The target is a Stage 0 sporulation protein A homolog from Pseudobacteroides, possibly a single domain of it. The site is largely helical, with aromatic and aliphatic side chains lying among charged ones.

Target sequence: MYSIILISNDNFGNSLKKELRKRKFKMFFSSKPKPGLDKAKTKRPDILIINYVFKGSFMLFDMIKEIRSDSTLKNSLVFILSENKDEFDKVLAIELGADEYMVKPVDINQILFKLKCLLRYKKNILH

The starting binder is a nanobody (VHH): QVQLVESGGGLVQAGGSLRLSCAASGFDFSRSFMGWYRQAPGKEREFVAAIRLSSGITYYADSVKGRFTISRDNAKNTVYLQMNSLKPEDTAVYYCAVFERPGFSRRSFNYYWGQGTQVTVSS

Predicted starting complex, target first:
């Protein structure tokens, strides 16, 4: 029913991919941000999950900005999983257009709950 | 057009104080943040402090909490960074930033940088 691209470069991302496939999501995967974003523009997923350790916060912020400026991705849900605990980075990511920002460590069941909440909200807006 | 004018950098001994200023114009005040980032040679630019201009809510990096204070003067569209108890590790180029969302569209968000001001803390 719903499709997800997971952009991830770690073992937590591998575990998350397996769990999301059990839940009947159509999955796309990339280990790097740029190829992942290019794939997302082609596959047009409902959700982008970004679980990637960027060299600096502005690389993430630039990616969110690119997603929101792209005609095919501007309405996709953007879910960030981050090692960064800085409260301002979370605030700014949300202001830039992320729909969720969770600081690791985080339980996969918490991620699944937030995804279900976001998808229910999107379904109600779109009819 | 967004314009940023930074001042207040310089050389100071460890334990000393400096006050940085950033005067900004050309953006929608009500949905904007201003802040400071710093970059030491060979390191990534890192967050220091920020303030939401409409509400005055502040944010600090853990490394500067209790030593640095960000404040605003809305009448002058100016943000200040009071830096106390300076350490050699605080030596960097300090960049003023504006984070602007001039409309409600997700596609209108931008951020702008100043030219930077050098802060050097000698032991």

Residues are numbered sequentially along each chain, without an antibody numbering scheme. All structures and outcomes here are computed predictions, with no binding measurements behind them. Each variant is built on the best design so far, the incumbent, and compared with it.

## Variant 1: F99->T and Y111->H

With F99->T and Y111->H in CDR3, predicted affinity falls sharply. In the starting design, F99 rests against target F58, F88 and L92, while Y111 lies against target F58 and hydrogen-bonds to target D62. The variant has no reliably modelled pose, so lost hydrophobic packing is only a plausible explanation. The starting design remains the incumbent.

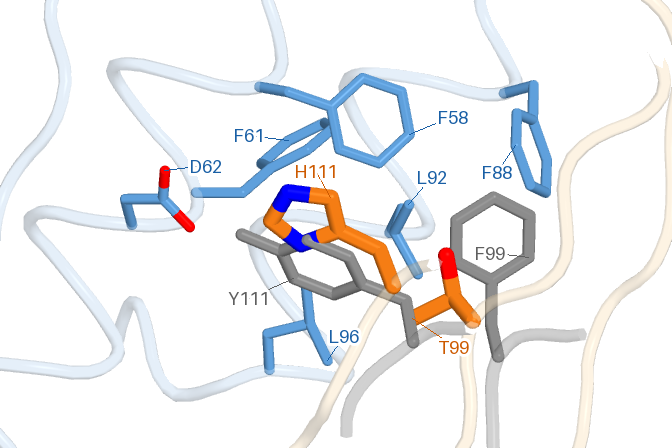
Y111->H and F99->T, with old side chains in gray, new ones in orange, and target F58, F61, D62, F88, L92 and L96 in blue. Each close-up shows one of several predicted models, with close polar atoms joined by dashes; the discussion ignores those that don't recur across predictions.

## Variant 2: F29->S and F109->L

Combining F29->S in CDR1 with F109->L in CDR3 scores above the incumbent. Binder position 29 has no stable contact with the target before or after. F109 touches target L92 and L96; leucine keeps L96 and adds a backbone hydrogen bond to target K65. Nearby, binder R107 gains contact with target G97, and binder R106 loses its salt bridge to target D99. The loop may settle better around leucine, but neither substitution is tested alone. Both are carried forward.

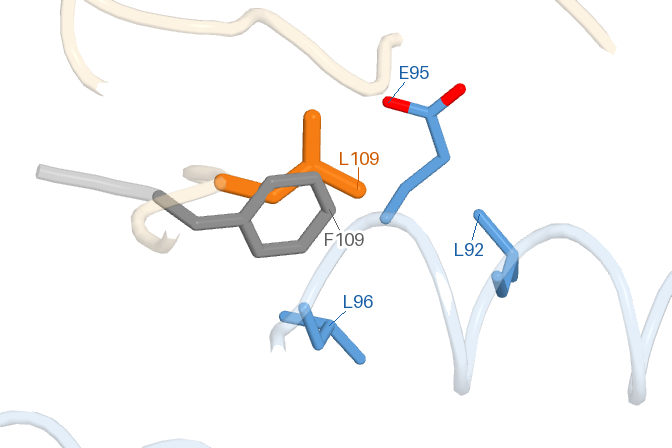
F109->L beside target L92, E95 and L96.

## Variant 3: R101->H

R101->H in CDR3 leaves predicted affinity about the same. Arginine forms a salt bridge with target E95 and a hydrogen bond to its backbone. Histidine lies against E95 and also hydrogen-bonds to it, which may make up for the lost charge pair. The incumbent keeps R101.

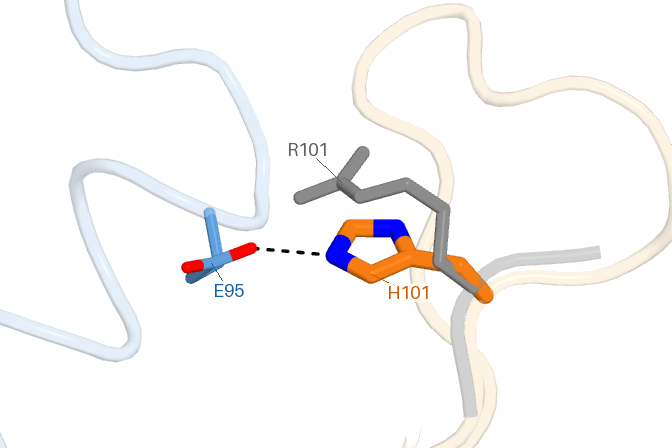
R101->H beside target E95.

## Variant 4: R107->F

The predicted effect of R107->F in CDR3 is roughly neutral. Arginine touches target R68 and G97, hydrogen-bonds to the backbone of target K74 and forms a salt bridge with target D99. Phenylalanine keeps only the R68 and G97 contacts. It also removes a positive charge from beside R68, perhaps offsetting the lost polar bonds. R107 stays.

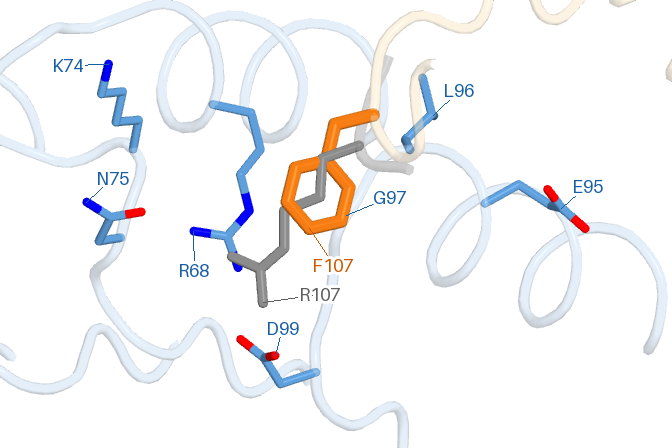
R107->F among target residues including R68, K74, G97 and D99.

## Variant 5: F99->V and R101->N

Predicted affinity falls with F99->V and R101->N in CDR3. Valine still reaches target L92 but loses the rings of target F58 and F88. Asparagine only grazes target E95, where arginine makes a salt bridge and a hydrogen bond. Both replacements appear too short to preserve the old contacts, though their costs cannot be separated. Neither is kept.

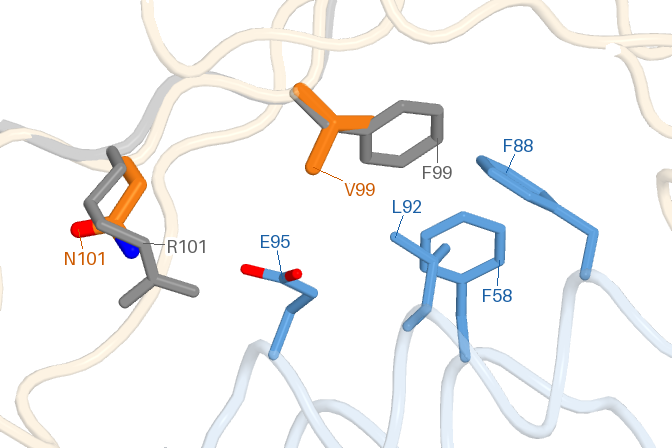
F99->V and R101->N with target F58, F88, L92 and E95.

## Variant 6: R101->I and Y111->T

The CDR3 pair R101->I and Y111->T scores below the incumbent. Isoleucine touches target E95 but offers no polar partner for its carboxylate. In the incumbent, Y111 contacts target F58 and K65 and hydrogen-bonds to target D62, whereas threonine hardly reaches F58. Binder R107 also loses its salt bridge to target D99. Any of these losses could contribute, and the pair is dropped.

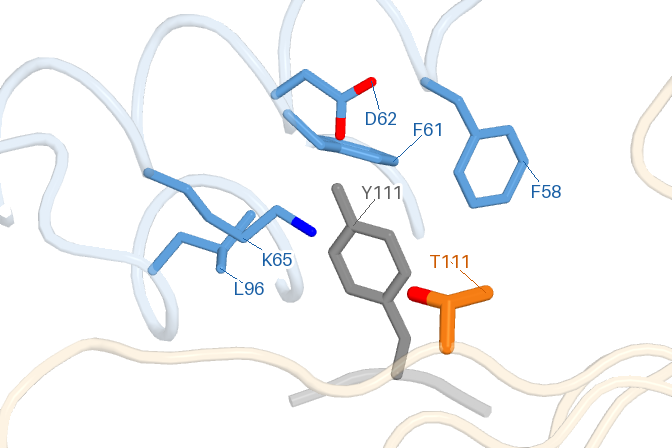
Y111->T with target F58, F61, D62, K65 and L96.

## Variant 7: R107->L and N110->D

R107->L and N110->D, both in CDR3, have a negative predicted effect. Aspartate turns a marginal contact with target K65 into a salt bridge, but leucine gives up arginine's polar bonds and packing, merely brushing target R68. Binder L109 loses its backbone bond to K65 while gaining contact with target E95, and binder Y111 gains target L96. A new salt bridge evidently need not outweigh losses elsewhere in a loop. The incumbent stands.

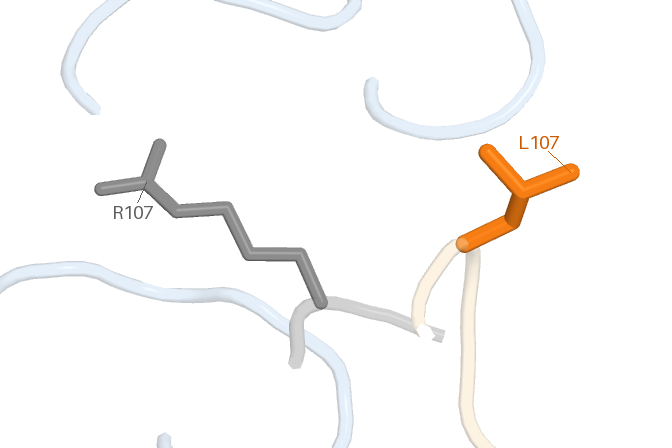
R107->L, with the old binder laid onto the new pose and no target residue near enough to be drawn.

## Variant 8: Y59->K and R101->H

Y59->K in CDR2 with R101->H in CDR3 scores far below the incumbent. Tyrosine covers target E87, F88 and V91, while lysine retains only F88. Histidine engages target E95 as in variant 3. Binder Y37 and Y111 gain contacts with target F88 and L96 respectively, and binder L109 loses its bond to target K65.

Because R101->H alone is about neutral on this same incumbent, suspicion falls on Y59->K: a flexible, charged chain probably covers this patch less well than a ring. Both substitutions are discarded.

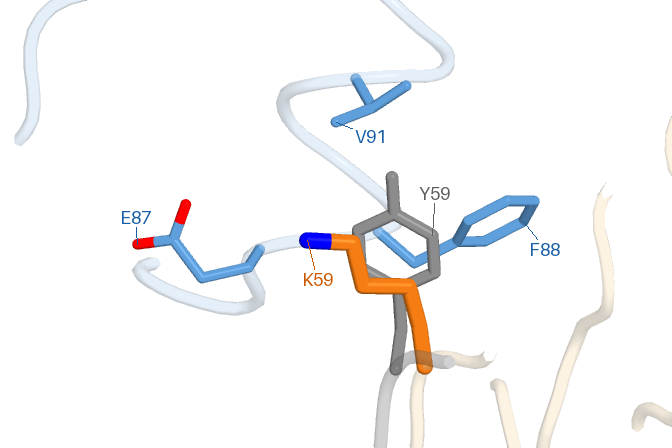
Y59->K beside target E87, F88 and V91.

## Variant 9: R52->Q and F99->I

When R52->Q in CDR2 joins F99->I in CDR3, predicted affinity falls. Glutamine loses arginine's salt bridge to target E95 and finds no lasting contact. Isoleucine holds target F88 and L92 but misses F58. Binder F33 also loses its packing against E95, binder R101 its bond to the E95 backbone, and binder Y111 its bond to target D62. The pair seems to loosen the interface beyond the substituted positions, and it is not kept.

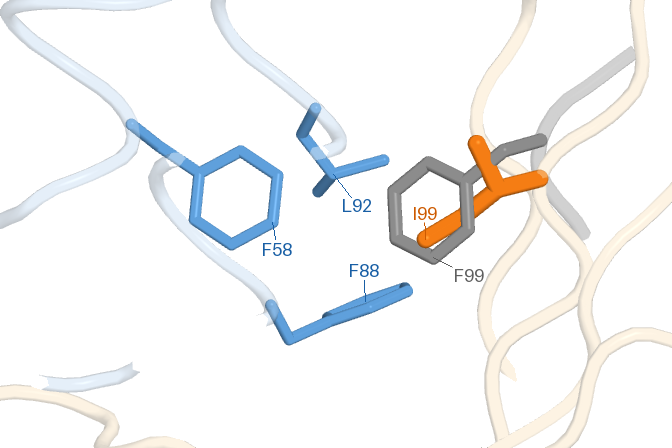
F99->I with target F58, F88 and L92.

## Variant 10: F33->Y

Predicted affinity rises with F33->Y in CDR1. The ring still sits against target F88, V91 and E95, and tyrosine adds a hydrogen bond to E95. A hydroxyl suits this boundary between hydrophobic and acidic surface, which may explain the gain even though binder R101 loses its bond to the E95 backbone and binder L109 its bond to target K65. Y33 is carried forward.

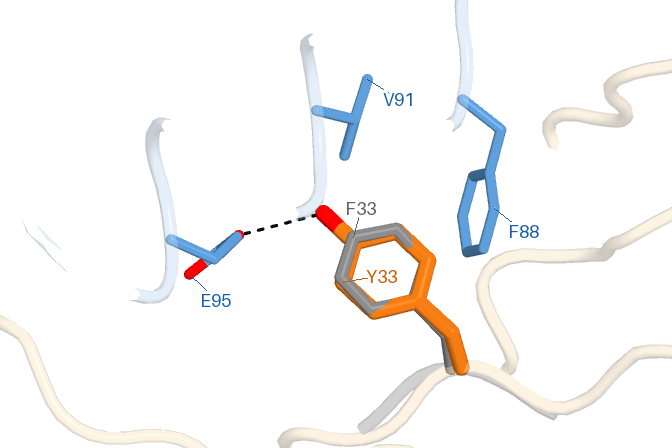
F33->Y beside target F88, V91 and E95.

## Variant 11: A50->P and Y111->W

The predicted effect of A50->P in CDR2 with Y111->W in CDR3 is strongly negative. In the incumbent, the small A50 sits against target F88, and Y111 engages target F58 and D62. The variant cannot be placed with confidence, so there are no new contacts to explain the result. Proline might distort the backbone, or tryptophan might crowd its neighbours. The incumbent is unchanged.

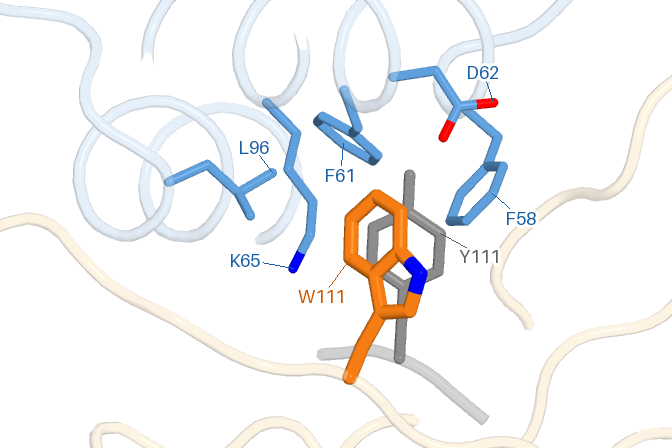
Y111->W with target F58, F61, D62, K65 and L96.

## Variant 12: Y59->W and Y111->W

Y59->W in CDR2 together with Y111->W in CDR3 scores above the incumbent. W59 covers target E87, F88 and V91, as tyrosine does. W111 gives up the hydrogen bond to target D62 but spreads across target F58, F61, D62 and L96. Binder L109 regains its backbone bond to target K65, and binder N110 now hydrogen-bonds to K65 too.

Broader hydrophobic coverage is a plausible reason, although neither tryptophan can be credited alone. Since W111 fits here, proline becomes the likelier cause of the fall in variant 11. Both tryptophans are carried forward.

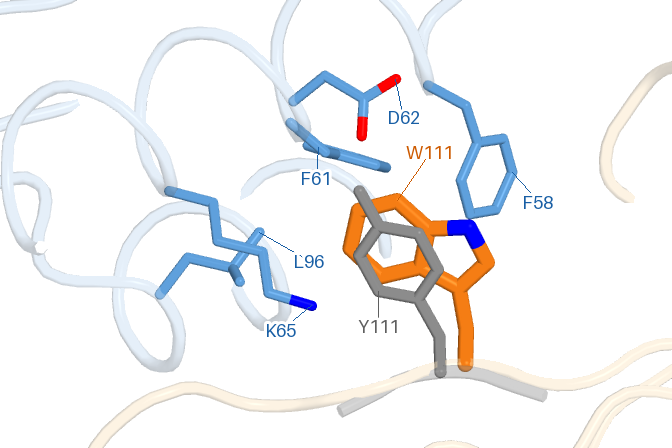
Y111->W beside target F58, F61, D62, K65 and L96.

## Variant 13: Y33->F

The reversal Y33->F in CDR1 scores about level with the incumbent. Packing against target F88, V91 and E95 persists, while the hydrogen bond to E95 disappears. Set beside variant 10, this suggests that the hydroxyl's value depends on the rest of the interface and is smaller once the tryptophans are present. Y33 is retained.

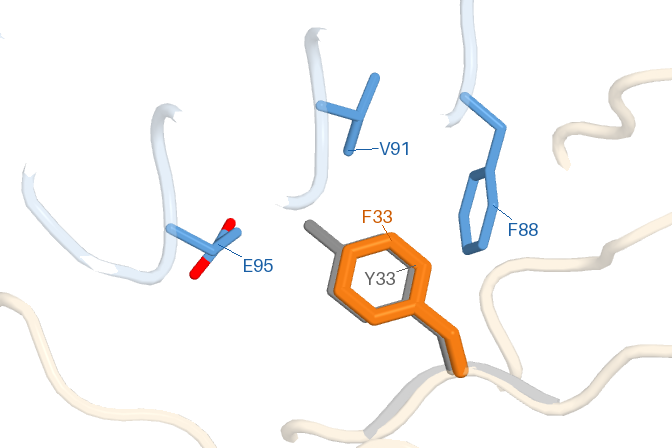
Y33->F with target F88, V91 and E95.

## Variant 14: S108->T

With S108->T in CDR3, predicted affinity is essentially unchanged. Serine skims target K65 and L96, and threonine makes fuller contact with L96. The extra methyl group apparently adds too little to matter, and S108 stays.

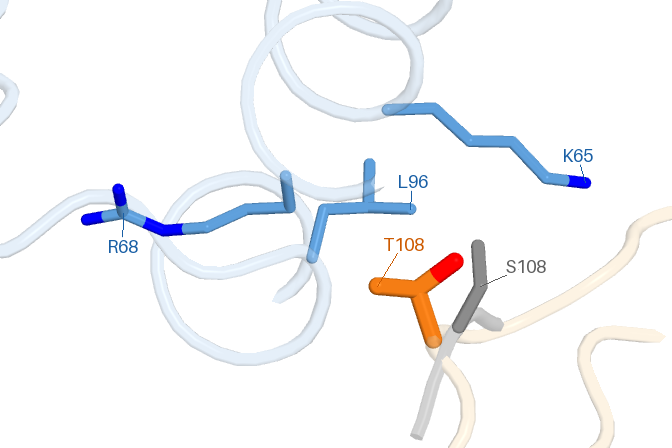
S108->T near target K65, R68 and L96.

## Variant 15: F99->Y and N110->W

Predicted affinity falls steeply with F99->Y and N110->W in CDR3. Tyrosine keeps phenylalanine's contacts with target F58, F88 and L92, while tryptophan replaces the hydrogen bond to target K65 with a glancing touch. These contacts hardly explain so large a fall. A hydroxyl in hydrophobic surroundings or excess bulk in the loop could be responsible. Neither substitution is kept.

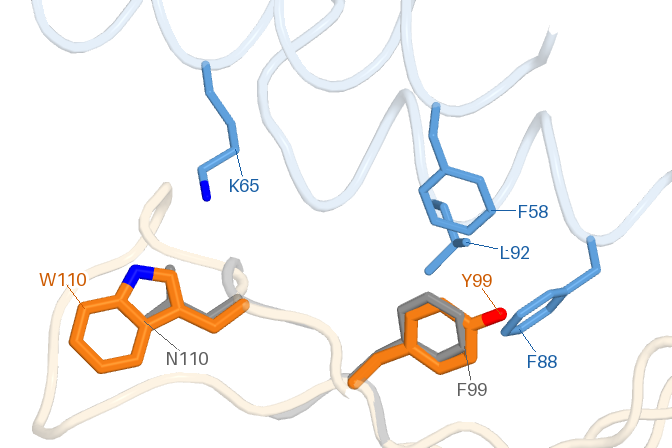
F99->Y and N110->W with target F58, K65, F88 and L92.

## The resulting design

The best design overall is variant 12: QVQLVESGGGLVQAGGSLRLSCAASGFDSSRSYMGWYRQAPGKEREFVAAIRLSSGITWYADSVKGRFTISRDNAKNTVYLQMNSLKPEDTAVYYCAVFERPGFSRRSLNWYWGQGTQVTVSS

It carries F29->S, F33->Y, Y59->W, F109->L and Y111->W, scores far above the starting design, and has a confidently predicted interface.

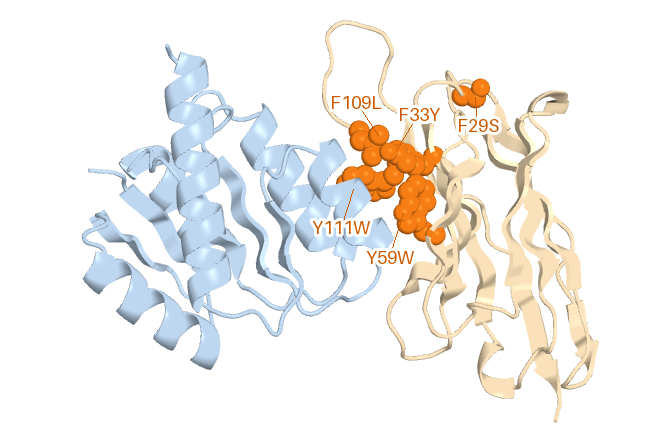
The whole final complex, with the target pale blue, the binder pale orange and side chains that differ from the start as orange spheres.

The predictions favor aromatic coverage of the target's hydrophobic residues. Tyrosine or phenylalanine at binder position 33 and a large ring at 59 cover target F88 and V91. Binder F99 spans target F58, F88 and L92, and binder W111 extends over target F58, F61 and L96. The binder's framework adds Y37 and W113 against target F58, F47 against target F88, and an E44 salt bridge to target K55, though none of these is varied.

Around this core, the favored design supplies polar partners: binder Y33 and R101 for target E95, and the binder's L109 backbone and N110 for target K65. In single substitutions, the binder tolerates histidine at 101, phenylalanine at 107 and threonine at 108.

The predictions argue against lysine at binder position 59 and proline at 50. They also disfavor replacing F99 or shrinking the side chain at 111. Each of these cautions is inferred from paired substitutions.